User: How does a binder grip a site where exposed leucines lie between glutamates and lysines? That is the problem posed by this mostly helical patch of UbiE, the ubiquinone/menaquinone biosynthesis C-methyltransferase from Bacteroidota.

The target: MTDHFAHRAADWDQPSKIKMTDKFVEELLLNLNLKSDWKALEIGAGTGLVGLKLLPSLKAVVFEDTSPAMLEVLKSKLKGDELVELVQGEIFEYQKQDIDLVFSCMAFHHIPDLDKALSHLASVTKKNAYVVIGDLIEEDGSFHRFEPIPHKGFNLKALSGKFKTAGFEVKNAYIYDTLERERIEGKISAYEQFILIAQKI

The starting nanobody: QVQLVESGGGLVRPGGSLRLSCAASGSISDLILVGWYRQAPGKQRELVARITSYNNTKYADSVKGRFTISRDNAKNAVYLQMNSLKPEDTAVYYCNAFQLKPYVLQYWGQGTQVTVSS

The predicted pose of the binder on its target:
Amino acid sequence: MTDHFAHRAADWDQPSKIKMTDKFVEELLLNLNLKSDWKALEIGAGTGLVGLKLLPSLKAVVFEDTSPAMLEVLKSKLKGDELVELVQGEIFEYQKQDIDLVFSCMAFHHIPDLDKALSHLASVTKKNAYVVIGDLIEEDGSFHRFEPIPHKGFNLKALSGKFKTAGFEVKNAYIYDTLERERIEGKISAYEQFILIAQKI
Amino acid sequence: QVQLVESGGGLVRPGGSLRLSCAASGSISDLILVGWYRQAPGKQRELVARITSYNNTKYADSVKGRFTISRDNAKNAVYLQMNSLKPEDTAVYYCNAFQLKPYVLQYWGQGTQVTVSS
């Protein structure tokens, strides 16, 4: 019901957000050769900083986000001839088994039940589909200024285990960047970001 | 429009070294993920090495420890240092790069021949 990102959607595309998501795009491209006949699903598409950049390299993209304000900004960036689908809601709203690529940047830590989410991703992906997750390594909660969130980042070994249990082979998983942010007044804290690449068996 | 130009190829004896360079017609700082692929006669093009805009690298297993990719934004170039060259390294080497803005676009150079032969 409440859009927790409504107040920030209009100014989301700050240089630091763009730079951060651009590095995720670079790491995705470092690990995968995109195919023009792939259909992709983006989890937590936000204002489209990642998915809109990848769209011309793909057949189609399904943009999922729970925030209607974020999706409205994303929609405003479309020219109108793109093969896209906007899904307002959780990932469970998408139910077709036709996805070749799933990608998500900084959204996975907002998903409370990862086991259910990964099982769902397995159900909507084709055999040999890829799932690419960029997110935070476990931290003390300061990244979100100690506001309640489902996860304060992840342990890569534990997350890889959940992917394996859900029917994916983890192809690669590593830390690719460190964000330096002032989340506590007067203190610059370091937050590690990982990328995990998995393939559906 | 970006044009990539390779240089530094040639004939070298086994065990020798070569340094390939890739120059871009625009600023290479506008390009992310620059790399090298190679294609031997009758074979498919294969990845050799890639480097991100922040110096993360990936190498093919067959060249790991022998080849080093580097990026010099001030000189507007990406380099591939090839040491301990073997006859199986003989191929045409292609520079490849991505542009991120406004969208991901991929560019290829024309290629430079590397021949490792006695």

Expert: It has to cover the greasy side chains while leaving the charged ones with partners or water. All structures here are predicted, and each change in binding reflects a model's assessment of that variant's interface, not a measurement. Numbering runs sequentially along each chain, without an antibody scheme.

User: Binder Asn56, in CDR2, hydrogen-bonds to target Glu27. What does N56R do?

Expert: This candidate is predicted to bind better and becomes the current lead. Arg56 forms a salt bridge with target Glu27, lies against Leu30, Tyr174 and Tyr176, and hydrogen-bonds to the Tyr176 backbone. Its charge and reach may help, though the gain could also come from removing asparagine.

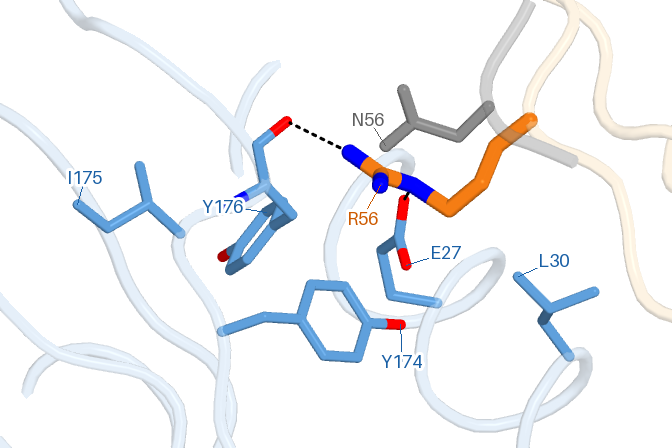
N56R beside target Glu27, Leu30, Tyr174 and Tyr176, with the old side chain gray, the new one orange and target residues blue. Each close-up shows one of several predicted models, with close polar atoms joined by dashes; the text follows the consensus of the predictions, so the two can differ.

User: In CDR1, Ile32 rests against target Glu26. How does I32L fare?

Expert: Computed binding goes down, so Ile32 stays. Leucine still touches Glu26, but several hydrogen bonds rearrange, and the one from binder Leu33's backbone to Glu26 disappears. The different branching may shift the loop, although the contacts give no clear cause.

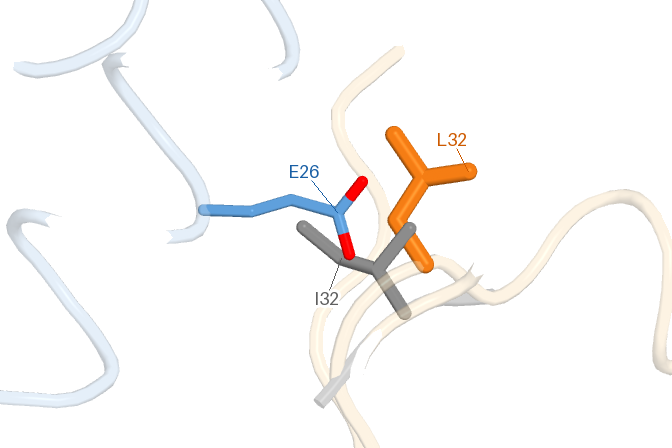
I32L next to target Glu26.

User: Suppose I32L comes with V104E. Val104, in CDR3, touches target Leu29 and Lys53 and pairs backbone to backbone with Lys53.

Expert: The pair is predicted to bind far more weakly than the current lead. Leu32 touches target Asp22 and Glu26, while Glu104 finds no lasting contact. A carboxylate probably sits poorly beside Leu29, adding to the cost of I32L.

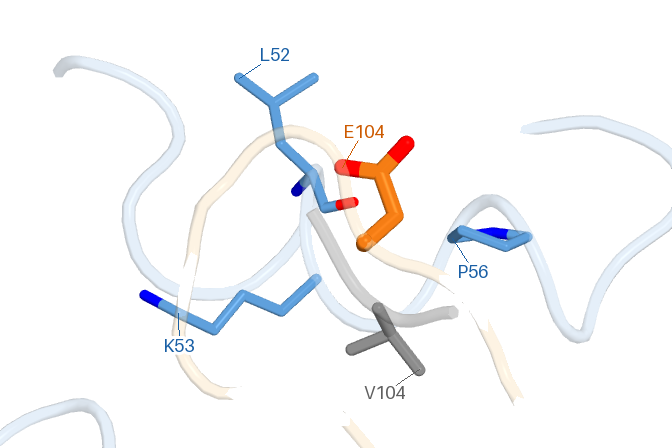
V104E near target Leu52, Lys53 and Pro56, with the old binder superimposed on the new pose.

User: Binder Lys58 leans on target Leu30. What about K58N?

Expert: Computed binding is about the same, and Lys58 is retained. Asn58 also reaches Leu30, so that contact apparently does not require lysine. Binder Arg56 loses its hydrogen bond to target Tyr176 at no evident cost.

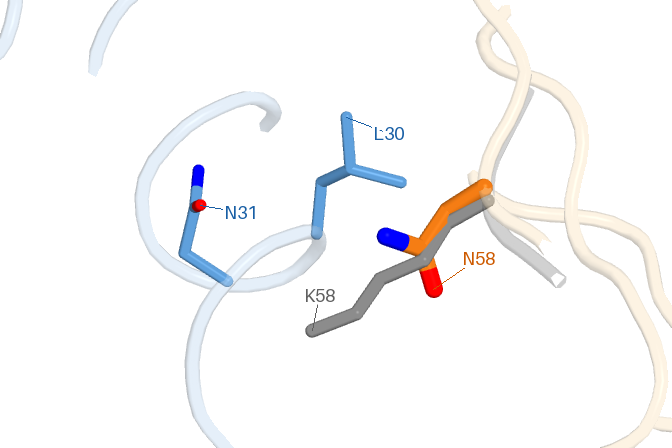
K58N alongside target Leu30 and Asn31.

User: And R56V, replacing the arginine that spans target Glu27, Leu30, Tyr174 and Tyr176?

Expert: The substitution is computed to be roughly neutral, and the current lead keeps Arg56. Val56 makes no persistent target contact, so the salt bridge seems dispensable. The contacts do not explain why valine matches arginine when asparagine falls short.

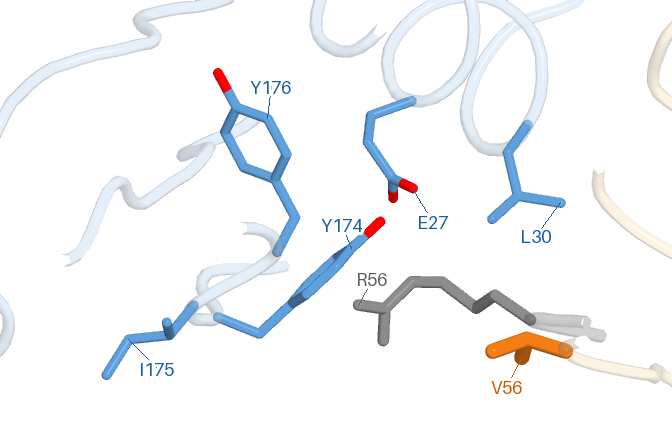
R56V facing target Glu27, Leu30, Tyr174 and Tyr176.

User: Binder Arg50 hydrogen-bonds to target Asn33 and the Leu29 backbone. What if R50I is combined with R56W, at the salt bridge to Glu27?

Expert: Together they are predicted to destabilize the complex greatly. The nanobody cannot be placed reliably, so there are no new contacts to read. Losing Arg50's hydrogen bonds or adding tryptophan's bulk could each be responsible.

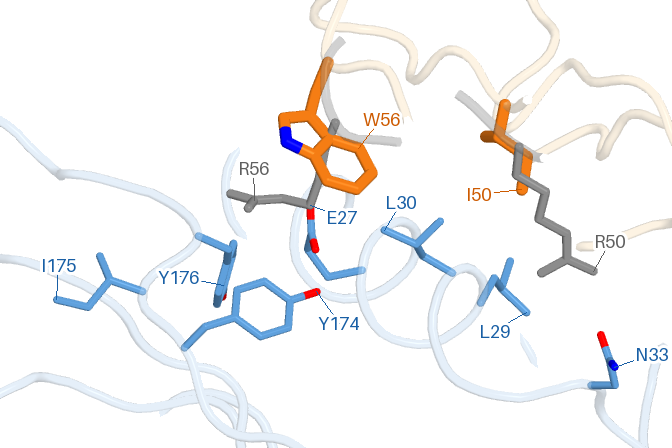
R50I and R56W with target Glu27, Leu29, Leu30, Asn33 and Tyr176.

User: Binder Tyr54 touches target Lys23, Glu26 and Glu27, hydrogen-bonding to Glu27. How about Y54R with R56W?

Expert: This candidate is predicted to bind far worse, and its binding geometry is uncertain. Arginine at 54 might seem suited to the glutamates, but its effect cannot be separated from that of the tryptophan.

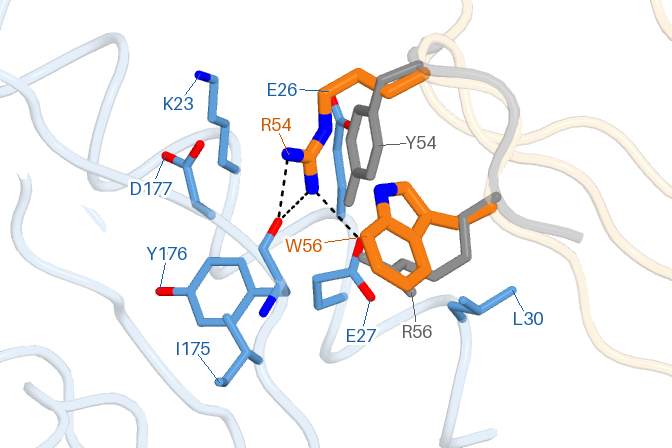
Y54R and R56W among target Lys23, Glu26, Glu27, Leu30 and Tyr176.

User: Binder Leu33 covers target Leu29 and Leu30, and its backbone bonds to Glu26. What happens with L33F?

Expert: It is computed to be unfavorable. Phe33 holds no consistent contact with the target, which suggests that a rigid ring fits this spot less well than a smaller aliphatic group.

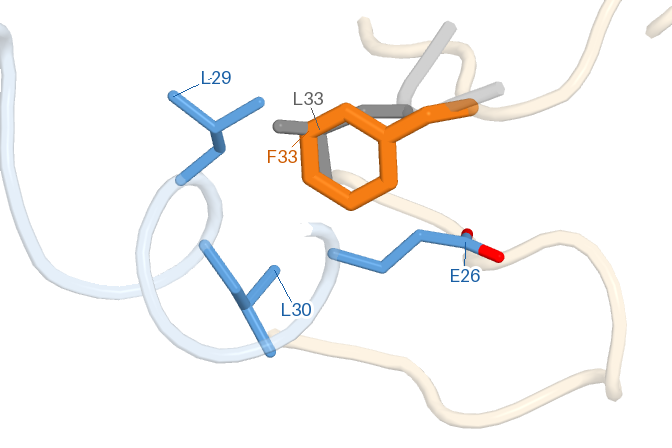
L33F by target Glu26, Leu29 and Leu30.

User: Binder Tyr54 and Arg56 both engage target Glu27. What do Y54V and R56Y do together?

Expert: Computed binding drops sharply, leaving the current lead in place. No dependable arrangement of the complex emerges. An aromatic ring at 56 is again a suspect, though Val54 may contribute.

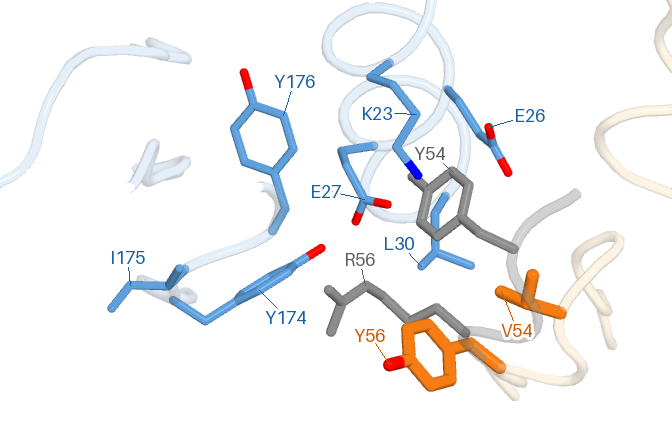
Y54V and R56Y with target Lys23, Glu26, Glu27, Leu30 and Tyr176.

User: Binder Thr52 touches target Glu26, and Tyr54 lies across Lys23, Glu26 and Glu27. What about T52S plus Y54S?

Expert: The pair is predicted to bind more tightly, and both serines join Arg56 in the current lead. Ser52 keeps the Glu26 contact, Ser54 only grazes the glutamates, and binder Lys58 gains a hydrogen bond to the backbone of target Asn31. Smaller side chains may let CDR2 settle differently against the helix, but neither substitution can be credited alone.

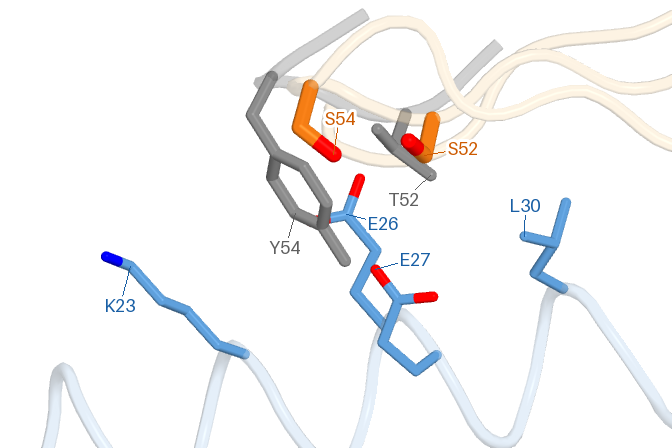
T52S and Y54S opposite target Lys23, Glu26, Glu27 and Leu30.

User: With Ser52 against target Glu26 and Arg56 paired with Glu27, what follows from S52W and R56S?

Expert: They are computed to be strongly unfavorable, with no trustworthy placement of the binder. Tryptophan plausibly crowds the helix where serine fits, although the change at 56 could also matter.

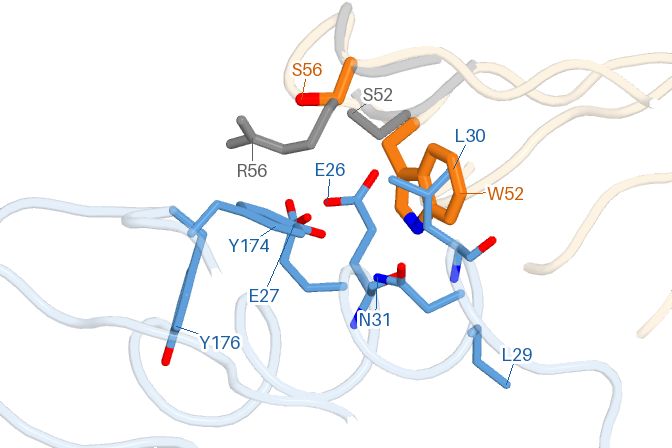
S52W and R56S overlaid on the earlier design's pose, near target Glu26, Glu27, Leu30 and Tyr176.

User: Binder Lys58 now touches target Leu30 and bonds to the Asn31 backbone. How does K58S compare?

Expert: It is predicted to bind worse. Ser58 still touches Leu30 and bonds to that residue's backbone instead. Serine may be too short to reach Asn31, a contact absent from the earlier lead in which K58N is neutral.

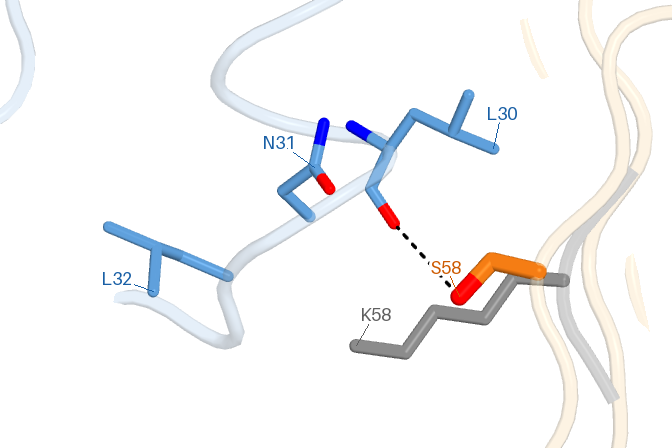
K58S beside target Leu30, Asn31 and Leu32.

User: Binder Arg50 bonds to target Asn33 and the Leu29 and Leu30 backbones, while Ser53 holds Glu26 through both backbone and side chain. What of R50P with S53G?

Expert: Computed binding goes down steeply. Pro50 merely touches Leu30, and Gly53 keeps only the backbone bond to Glu26. Removing hydrogen-bond donors at both positions probably hurts, and proline may also distort the binder's strand.

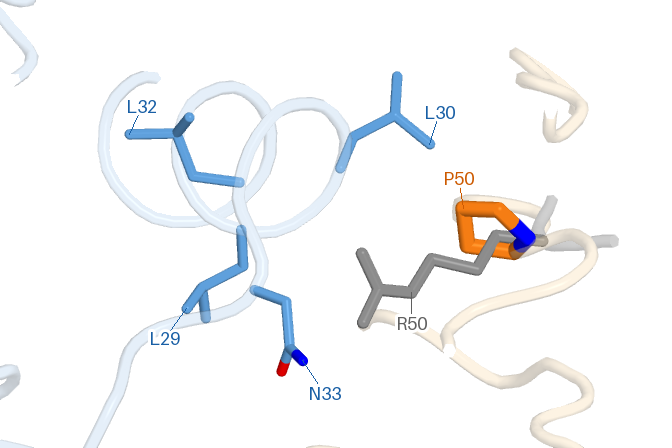
R50P near target Leu29, Leu30, Leu32 and Asn33.

User: Binder Leu33 sits on target Leu29 and Leu30, whereas Lys101 in CDR3 has no regular partner. What do L33V and K101G give?

Expert: They are predicted to stabilize the complex, and both enter the current lead. Val33 touches target Glu26 as well as both leucines, Gly101 just brushes Lys53, and binder Arg50 gains a bond to the target's Leu32 backbone. Valine may fit more snugly, or removing a positive charge near Lys53 may ease repulsion; the two effects are not separated.

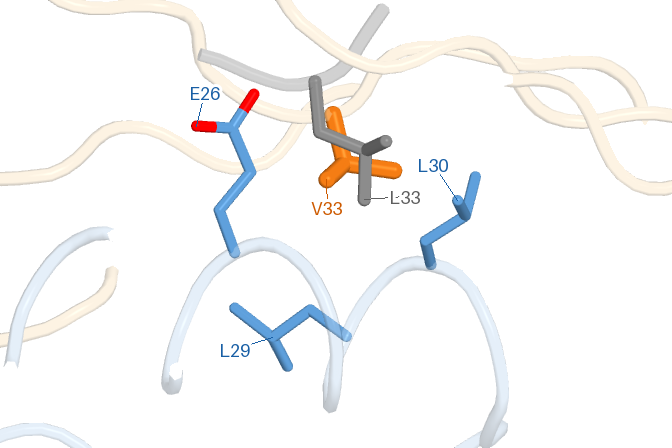
L33V against target Glu26, Leu29 and Leu30.

User: Binder Ile32 contacts target Glu26, and Val104 contacts Leu29 and Lys53. How about I32P with V104A?

Expert: Computed binding hardly moves, and neither is carried forward. Pro32 still meets Glu26. Ala104 gives up Leu29 but preserves the backbone pairing with Lys53, which may matter more than side-chain size.

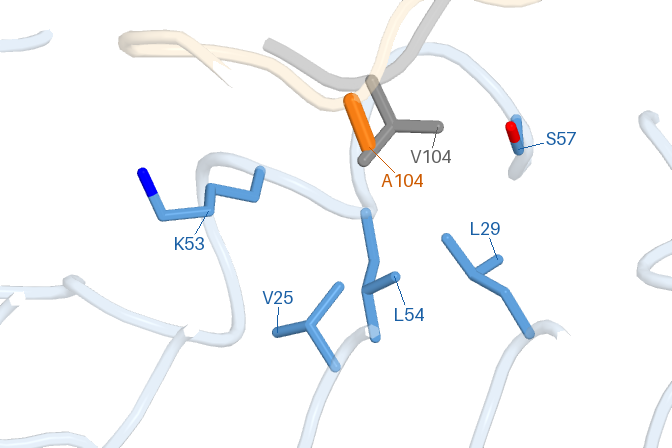
V104A with target Val25, Leu29, Lys53, Leu54 and Ser57.

User: Binder Val33 touches target Glu26, Leu29 and Leu30, and Arg50 bonds to the Leu29 and Leu32 backbones. What happens with V33I and R50Y?

Expert: This candidate is predicted to bind much more weakly. Ile33 keeps valine's contacts, but Tyr50 only rests on Leu30, and binder Arg56 loses some packing. Arginine suits the backbone carbonyls exposed at a helix end, so its loss is the likelier cause, though it is not isolated.

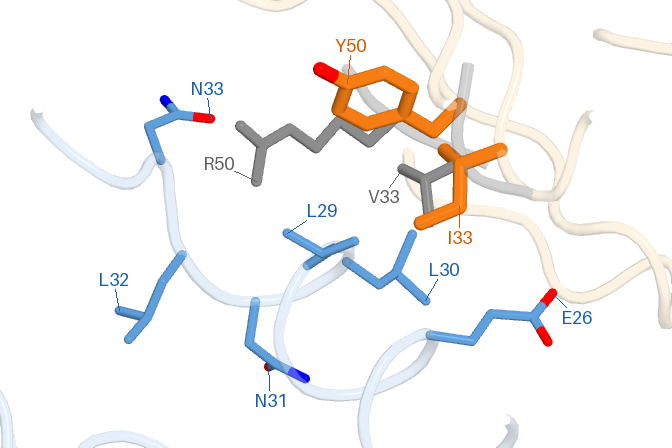
V33I and R50Y around target Glu26, Leu29, Leu30 and Leu32.

User: What does R56W do alone? Arg56 still pairs with target Glu27 and touches Leu30, Tyr174 and Tyr176.

Expert: It is predicted to destabilize the complex severely. Trp56 contacts Glu27, Tyr174, Ile175 and Tyr176, without the salt bridge or Leu30. Since valine lacks those too and is tolerated in an earlier lead, the bulky ring is the more probable problem.

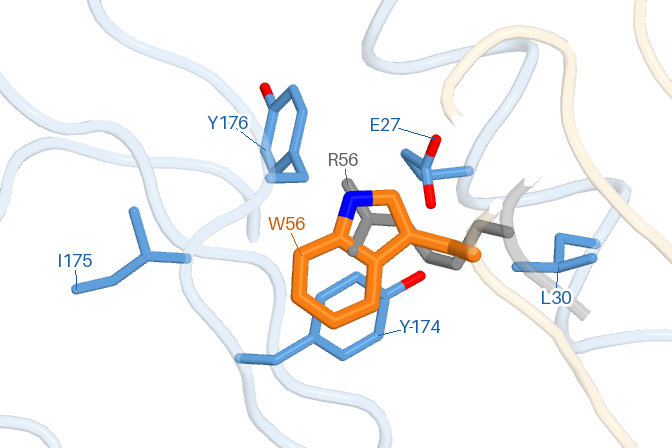
R56W beside target Glu27, Leu30, Tyr174, Ile175 and Tyr176.

User: Binder Ile51 skims target Leu30, and Gly101 skims Lys53. What about I51L with G101Q?

Expert: The pair is predicted to bind worse and is not kept. Leu51 remains peripheral. Gln101 hydrogen-bonds to target Asp22 and Lys53, but binder Val33 and Lys58 both lose contact with Leu30. Exposed polar bonds may not repay the lost central packing.

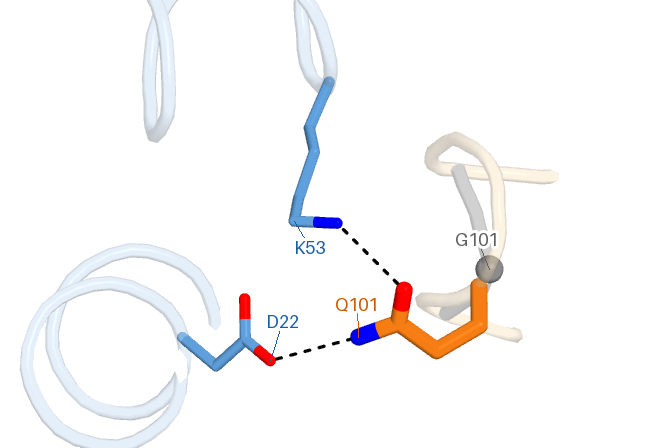
G101Q with target Asp22 and Lys53.

User: Which design comes out best overall?

Expert: The one carrying L33V, T52S, Y54S, N56R and K101G. It is predicted to bind far better than the starting nanobody, with a confidently modelled interface.

Its sequence: QVQLVESGGGLVRPGGSLRLSCAASGSISDLIVVGWYRQAPGKQRELVARISSSNRTKYADSVKGRFTISRDNAKNAVYLQMNSLKPEDTAVYYCNAFQLGPYVLQYWGQGTQVTVSS

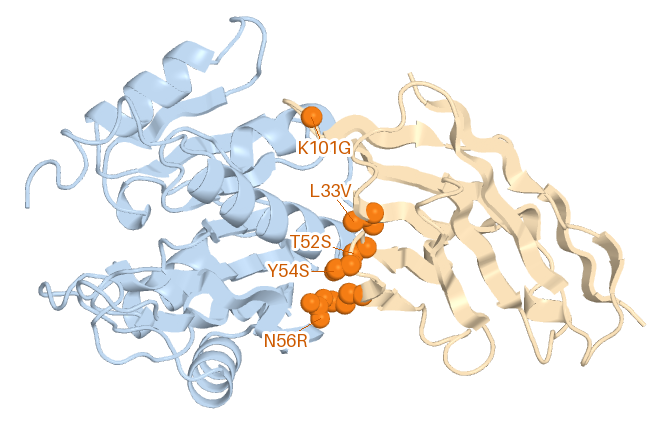
The whole final complex, with the target pale blue, the binder pale orange and side chains that differ from the start as orange spheres.

User: So what does this target want from a binder?

Expert: The predictions favor compact hydrophobic cover over target Leu29 and Leu30, surrounded by polar partners. Binder Val33 touches both leucines, with Phe98 and Val104 also on Leu29. Binder Ser53 hydrogen-bonds to target Glu26, and Arg50 to the backbone where the helix ends. Every candidate replacing Arg50 has much lower computed binding, though each carries a second substitution.

Elsewhere in CDR2, the predictions favor serines at 52 and 54, taken as a pair, and a lysine at 58 long enough to reach target Asn31. Arginine suits position 56, although valine does about as well in an earlier lead. In CDR3, Leu100 meets target Asp22 and Tyr103 lies by Pro56, while position 104 appears to need a small nonpolar residue that keeps its backbone bond to target Lys53. Glycine at 101 is favored in combination with Val33.

The predictions argue against aromatic rings at binder positions 33 and 56, leucine at 32 and serine at 58. Paired substitutions also cast doubt on tryptophan at 52 and glutamate at 104. Extra contacts alone are a poor guide here, since computed binding can rise as side chains shrink and fall as hydrogen bonds appear.